Changing a minibinder against the ParE protein

The target was plasmid stabilization system protein ParE from Bacteroidota, possibly one domain of it, with this sequence: MAREIVWTKRASNSFRRITNYLEYEFGEKTTRNFILRTFNVIDLLKANPEMGTIESFELGIFGFLITKHNRLFYRFSQLELILLNFFDTRSQRPKF

The starting design was a 71-residue minibinder: LRFRVEDPSDAFFLLFILYYIKKLSGGDEDEEVEVIDENGVVYTKSSLKKLSPKEKKLFKKNFKSFYNFIL

Predicted starting complex, target first:
Amino acid sequence: MAREIVWTKRASNSFRRITNYLEYEFGEKTTRNFILRTFNVIDLLKANPEMGTIESFELGIFGFLITKHNRLFYRFSQLELILLNFFDTRSQRPKF
Amino acid sequence: LRFRVEDPSDAFFLLFILYYIKKLSGGDEDEEVEVIDENGVVYTKSSLKKLSPKEKKLFKKNFKSFYNFIL
Repeated sequence: MAREIVWTKRASNSFRRITNYLEYEFGEKTTRNFILRTFNVIDLLKANPEMGTIESFELGIFGFLITKHNRLFYRFSQLELILLNFFDTRSQRPKF
Repeated sequence: LRFRVEDPSDAFFLLFILYYIKKLSGGDEDEEVEVIDENGVVYTKSSLKKLSPKEKKLFKKNFKSFYNFIL
């Protein structure tokens, strides 16, 4: 059974911001590789969301490193994988 | 393949991303890509054809690298 993937407003906005930054700073190839890696990670988490790390036990928030500099924060249930935020460790504070 | 978004303005961004990935993977499977917003509105490839000139301009500004690749 596959979970439905839900993009929160913050997750969509942060992902767009990161892809724009990468394309401006490092070009199309780097940006493409990041997008592919991100969606491979999402696919893995859809099937096995417990493979991430617990970031907040109280809020049920998990994390998974997409790259050295970018971490995905998410929640999940049996029915949904909810993407909360994409965080760049160099430039952003995590917001859930 | 189906994704939900909270903000309708992000639906087309995600739709473009999904088609971009599909092109890169060489995947031309028959699986349709759908994005659904919080109001239950469904976005597909045909929805891209219905963008107003204002929406196309805003989309182009926000999605430069993906806009040219897809369109």

The site on ParE ran from an N-terminal strand (Glu4 to Trp7, with Glu80 nearby) onto a helical surface. There, ParE's hydrophobic Phe15, Ile35, Leu36 and Phe39 were bordered by polar residues such as Ser12, Arg16, Asn20, Glu23 and Arg32. The binder paired its first strand with the ParE strand and laid its first helix across the helical surface. Every structure and binding effect described here was predicted by computation, and none was measured.

Each candidate was made from the current lead, the best design up to that point, and compared with it. Mutations always refer to the binder.

1. Leu18Ile/Ile21Leu left predicted affinity about the same, so the starting design remained the current lead. Both positions lay in the binder's first helix. Ile18 only grazed ParE Phe39, where leucine had rested against it, while Leu21 kept ParE Ile35 and Phe39 and added Leu36. Binder Phe3 and Leu24 each lost a contact. Swapping these isomers seemed to redistribute the hydrophobic packing without improving it.

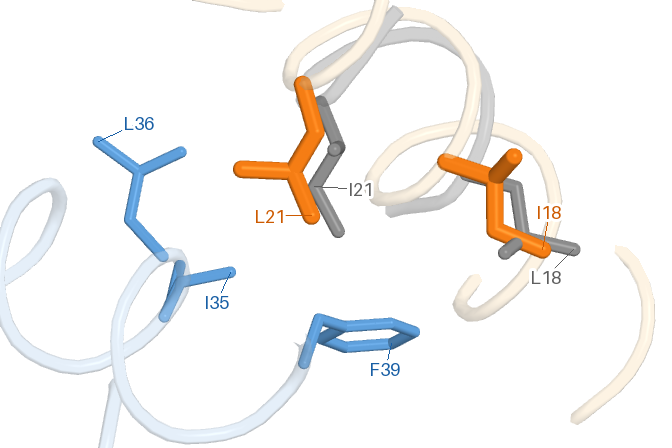
Leu18Ile and Ile21Leu are shown with ParE Ile35, Leu36 and Phe39, with old side chains in gray, new ones in orange and target residues in blue. Dashes in these pictures mark polar contacts in a single prediction; the description keeps to bonds found in a majority of the models.

2. Phe13Tyr made no appreciable difference by the score and was not kept. The ring, in the first helix, still lay against ParE Phe15 and Arg16, and its new hydroxyl hydrogen-bonded to ParE Thr19. Elsewhere, binder Phe3 lost ParE Trp7 and binder Phe63 lost ParE Arg16. Those losses, or the cost of stripping water from a hydroxyl, may have offset the new bond.

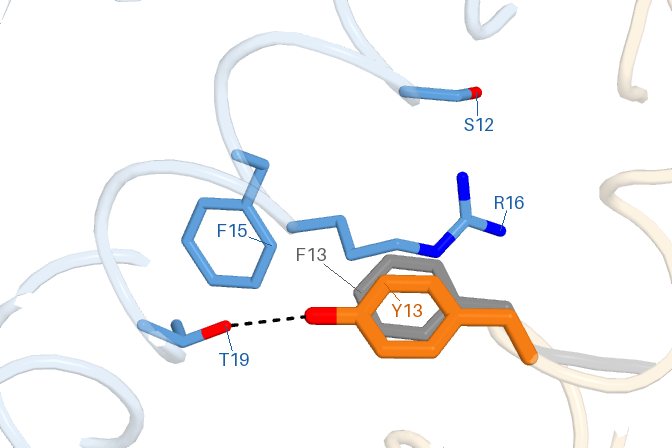
Phe13Tyr is shown with ParE Ser12, Phe15, Arg16 and Thr19.

3. Arg2Trp/Leu24Phe was expected to be a weaker binder and was dropped. In the current lead, Arg2 on the first strand had only brushed ParE Glu4, while Leu24 in the first helix had rested on ParE Arg32 and Leu36. The candidate could not be placed reliably on the target, so there were no new contacts to explain the decline or assign it to either mutation.

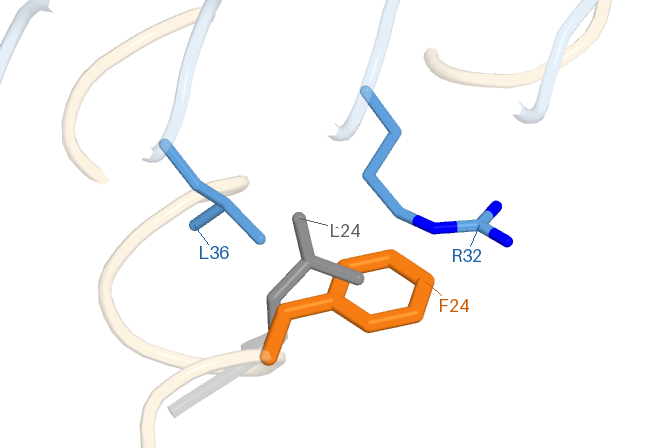
Leu24Phe is shown with ParE Arg32 and Leu36.

4. Val5Tyr/Asn62Ser was computed to be strongly unfavorable and was discarded. Val5 in the first strand had made only glancing contact with ParE Trp7, as had Asn62 in the third helix with ParE Asn20. No dependable complex emerged, and such light contacts did not explain so large a loss. A bulky tyrosine might have disturbed the strand or the binder's own fold, but this was not tested alone.

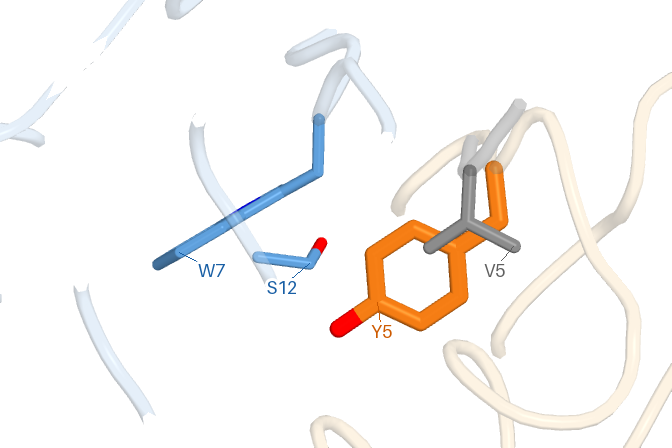
Val5Tyr is shown with ParE Trp7 and Ser12.

5. Ile21Val/Leu24Tyr was expected to enhance affinity and became the current lead. The smaller Val21 kept ParE Phe39 and exchanged ParE Ile35 for Leu36. Tyr24, about a helical turn away, covered ParE Arg32 and Leu36 as leucine had. Shrinking one side chain while enlarging its neighbor may have let the helix settle better, though neither mutation could be credited separately.

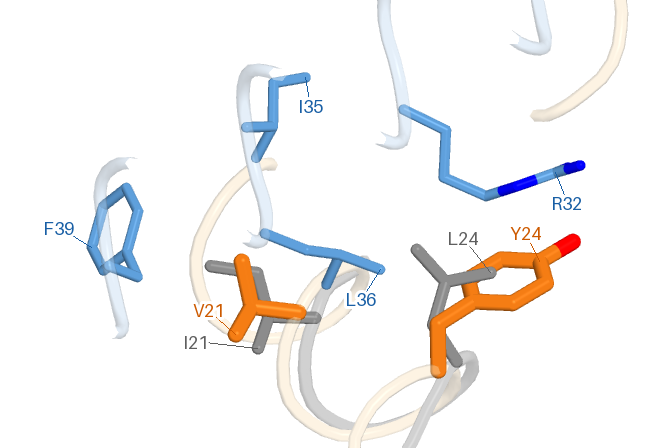
Ile21Val and Leu24Tyr are shown with ParE Arg32, Ile35, Leu36 and Phe39.

6. Arg4Pro/Asp7Ser was far inferior by the score and was rejected. Arg4 had formed backbone hydrogen bonds with ParE Ile5 and Trp7 and salt bridges with ParE Glu4 and Glu80. Asp7, in the following loop, had formed a salt bridge with ParE Lys9. The candidate's binding position was uncertain. Proline lacks a backbone NH and fits poorly within a paired strand, making disrupted pairing a plausible cause, although the loss of Asp7 could have contributed.

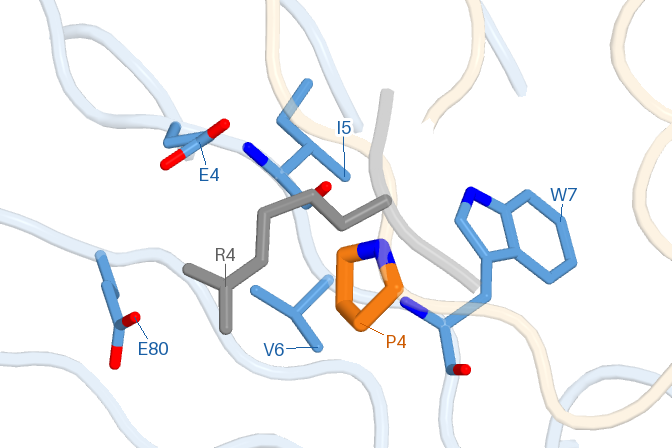
Arg4Pro, laid onto the earlier design's pose, is shown with ParE Glu4, Ile5, Val6, Trp7 and Glu80.

7. Leu1Tyr/Tyr20Phe/Leu58Val/Phe66Leu was expected to reduce affinity, and the current lead stood. Phe20 in the first helix retained ParE Arg32 and Ile35 and added Leu36, but had no hydroxyl to offer the polar border. Tyr1 merely skimmed ParE Asp43, Leu66 skimmed ParE Ile35, and position 58 still made no steady contact. Binder Ser65 gained ParE Glu28, while binder Arg4 lost its salt bridge to ParE Glu80. These mixed shifts identified no clear cause.

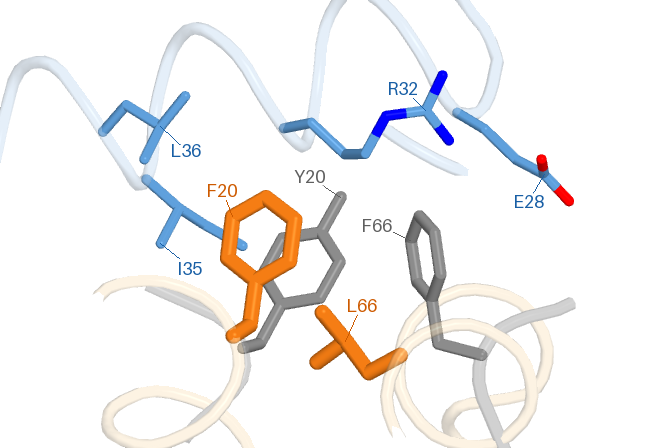
Tyr20Phe and Phe66Leu are shown with ParE Glu28, Arg32, Ile35 and Leu36.

8. Arg4Ile was computed to be roughly neutral and was not adopted. Isoleucine gave up both salt bridges, yet still lay against ParE Glu4 and Val6 and preserved the backbone hydrogen bonds to ParE Ile5 and Trp7. Set beside candidate 6, this suggested that position 4 depended more on strand pairing than on charge. Isoleucine's branched side chain generally suits a strand.

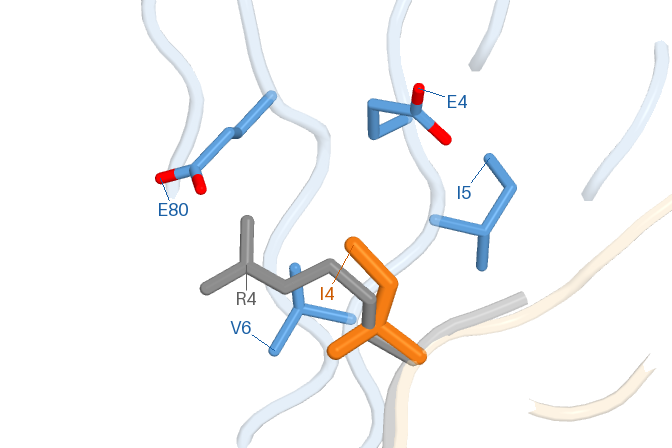
Arg4Ile is shown with ParE Glu4, Ile5, Val6 and Glu80.

9. With Tyr20Glu/Phe63Leu, the design was expected to be a much weaker binder, and it was set aside. Tyr20 had lain across ParE Arg32 and Ile35, while Phe63, in a loop, had lightly touched ParE Thr19. The prediction settled on no trustworthy arrangement. Glutamate could in principle pair with ParE Arg32, but it removed a broad ring and brought negative charge toward ParE Ile35 and Glu28. That mismatch or the smaller residue at 63 could have been responsible.

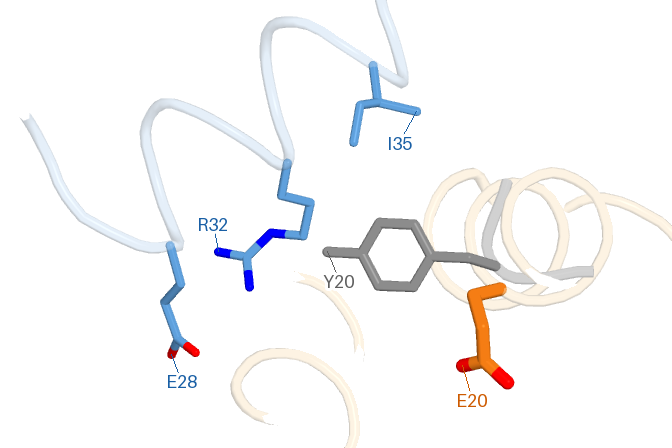
Tyr20Glu is shown with ParE Glu28, Arg32 and Ile35.

10. Asp10Glu was superior by the score and became the current lead. Near the start of the first helix, aspartate had touched ParE Ser12 and formed a salt bridge with ParE Arg16. Glutamate kept both, lay more closely along the arginine and added a hydrogen bond to ParE Asn13. Binder Ser65 also gained ParE Glu28, while binder Asp7 lost its salt bridge to ParE Lys9. The extra methylene probably improved reach into this polar patch.

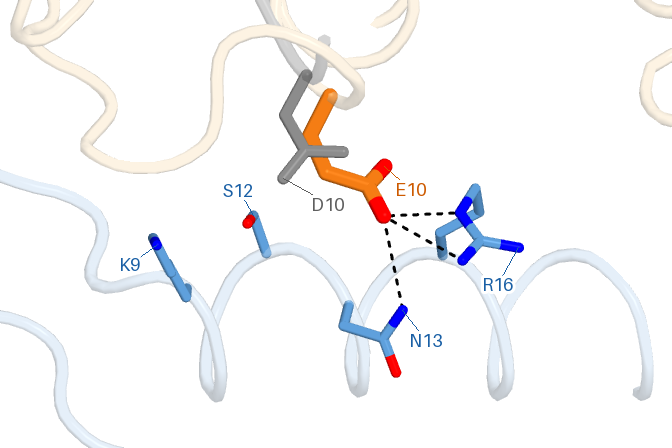
Asp10Glu is shown with ParE Lys9, Ser12, Asn13 and Arg16.

11. Arg2Phe/Glu6Gln/Glu10Lys/Phe66Asp was expected to bind about as well as the current lead and was not retained. Phe2 rested on ParE Glu4. Gln6 kept the backbone bond to ParE Trp7 but lost a hydrogen bond to the ParE Lys9 backbone. Lys10 still fitted against ParE Ser12, Asn13 and Arg16, though now with a like charge beside the arginine. Asp66 traded contact with ParE Ile35 for a salt bridge to ParE Arg32, close to the repelling ParE Glu28. Other polar contacts came and went, including a new salt bridge from binder Lys64 to ParE Glu23, so gains may have masked losses.

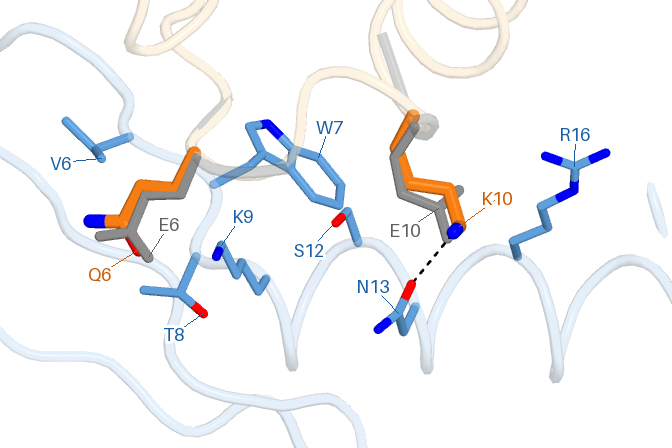
Glu10Lys and Glu6Gln are shown with ParE Val6, Trp7, Thr8, Lys9, Ser12, Asn13 and Arg16.

12. Glu10Asn/Ser25Thr scored level with the current lead, which stayed in place. Asn10 replaced the salt bridge with hydrogen bonds to ParE Ser12, Asn13 and Arg16, and Thr25, later in the same helix, just reached ParE Leu36. Binder Ser9 gained a backbone hydrogen bond with ParE Arg16, while binder Tyr20 lost its hydrogen bond to ParE Glu28. Together with candidate 11, this suggested that negative charge at position 10 was dispensable when other contacts compensated.

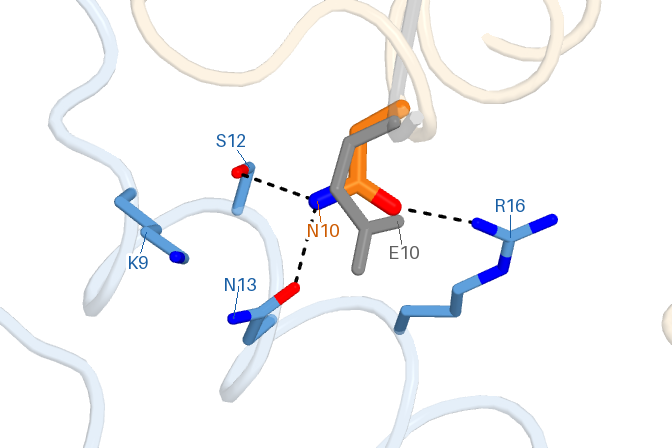
Glu10Asn is shown with ParE Lys9, Ser12, Asn13 and Arg16.

13. Phe3Ile/Tyr24Leu/Lys64Pro/Phe66Ile was computed to be favorable, and all four mutations were carried forward. Ile3 held ParE Ile5 and Trp7 but no longer reached Phe39. The restored Leu24 met the same partners as tyrosine, showing that the predicted interface did not require a ring there. In the fourth helix, Pro64 settled against ParE Glu23 and Ile66 maintained contact with ParE Ile35. Binder Asn62 gained a backbone hydrogen bond with ParE Asn20, though binder Tyr20 lost its bond to ParE Glu28 and binder Val21 lost ParE Leu36. Proline often suits the start of a helix and may have steadied this segment, but its contribution was not isolated.

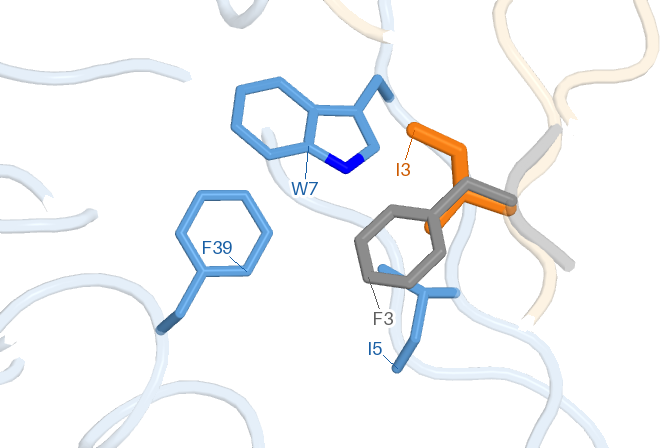
Phe3Ile is shown with ParE Ile5, Trp7 and Phe39.

14. Arg4Phe/Phe13Val/Ser25Tyr/Phe63Thr was inferior by the score and was not pursued. Phe4 preserved strand pairing without the salt bridge, and Tyr25 gained ParE Leu36 and a hydrogen bond to ParE Asn40. However, Val13 lost ParE Phe15. Phe63 had by now lain against ParE Arg16, Thr19 and Asn20, whereas threonine only brushed ParE Asn20 and Glu23. Binder Ile17 lost ParE Ile35, and binder Asn62 lost its backbone bond. Because candidate 8 had tolerated an uncharged residue at 4, removal of the two rings was the likelier explanation.

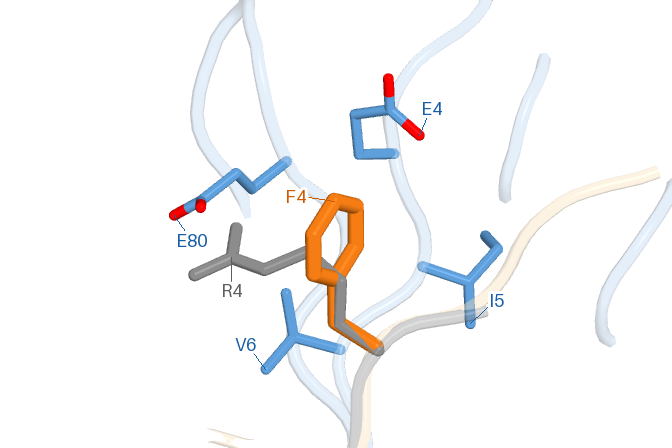
Arg4Phe is shown with ParE Glu4, Ile5, Val6 and Glu80.

15. Tyr19Val/Leu58Tyr was expected to be a stronger binder and took over as the current lead. Position 19 made no steady target contact before or after. In the third helix, Tyr58 hydrogen-bonded to ParE Arg16, which leucine had not engaged. New hydrogen bonds also joined binder Asn62 to ParE Asn20 and binder Ile66 to ParE Glu23, the latter through the backbone. Tyrosine's length and hydroxyl plausibly helped, though Val19 might have acted through the binder's fold.

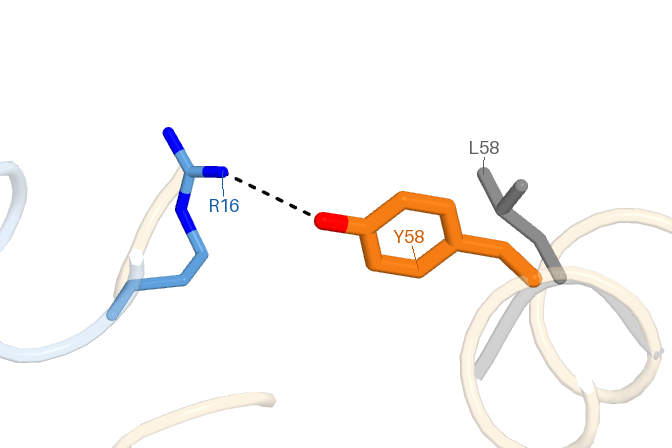
Leu58Tyr is shown with ParE Arg16.

16. Leu14Met/Ile70Val was expected to enhance affinity, and both mutations were kept in the new current lead. Met14 in the first helix maintained leucine's contact with ParE Trp7 and also reached ParE Ser12. Position 70, in the fourth helix, had no steady target contact in either form. Methionine's longer, flexible chain may have filled the space beside the tryptophan better, but an indirect effect of Val70 could not be excluded.

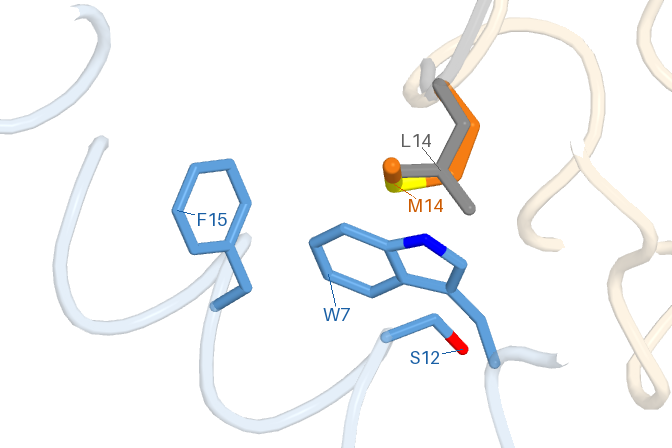
Leu14Met is shown with ParE Trp7, Ser12 and Phe15.

Candidate 16 was the best design overall, far superior to the start by the score and with a confidently predicted interface. It carried Phe3Ile/Asp10Glu/Leu14Met/Tyr19Val/Ile21Val/Leu58Tyr/Lys64Pro/Phe66Ile/Ile70Val.

Its sequence was: LRIRVEDPSEAFFMLFILVYVKKLSGGDEDEEVEVIDENGVVYTKSSLKKLSPKEKKYFKKNFPSIYNFVL

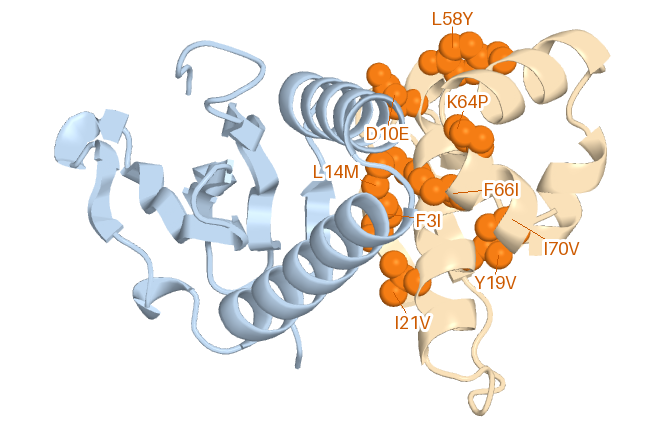
The whole final complex is shown with ParE in pale blue, the binder in pale orange and side chains that differ from the start as orange spheres.

The predictions favored, first, a binder strand whose backbone at positions 4 and 6 paired with ParE Ile5 and Trp7, with a hydrophobic residue at 3. Either arginine or isoleucine served at 4. Second, they favored a hydrophobic helical face: methionine at 14 beside ParE Trp7, aliphatic residues at 17, 18, 21 and 24 over ParE Phe15, Ile35, Leu36 and Phe39, and aromatic rings at 13 and 20. Third, they favored engaging the polar border. Binder Glu10 (preferred to aspartate, with asparagine a possible alternative), Tyr58 and Phe63 surrounded ParE Arg16, while binder residues 62 to 66 met ParE Asn20 and Glu23.

The changes to avoid, with the caution that each was tested alongside others, were proline in the paired strand, glutamate at 20 and small replacements for the rings at 13 and 63. Val5Tyr/Asn62Ser and Arg2Trp/Leu24Phe were also computed to be unfavorable, for reasons that remained unclear.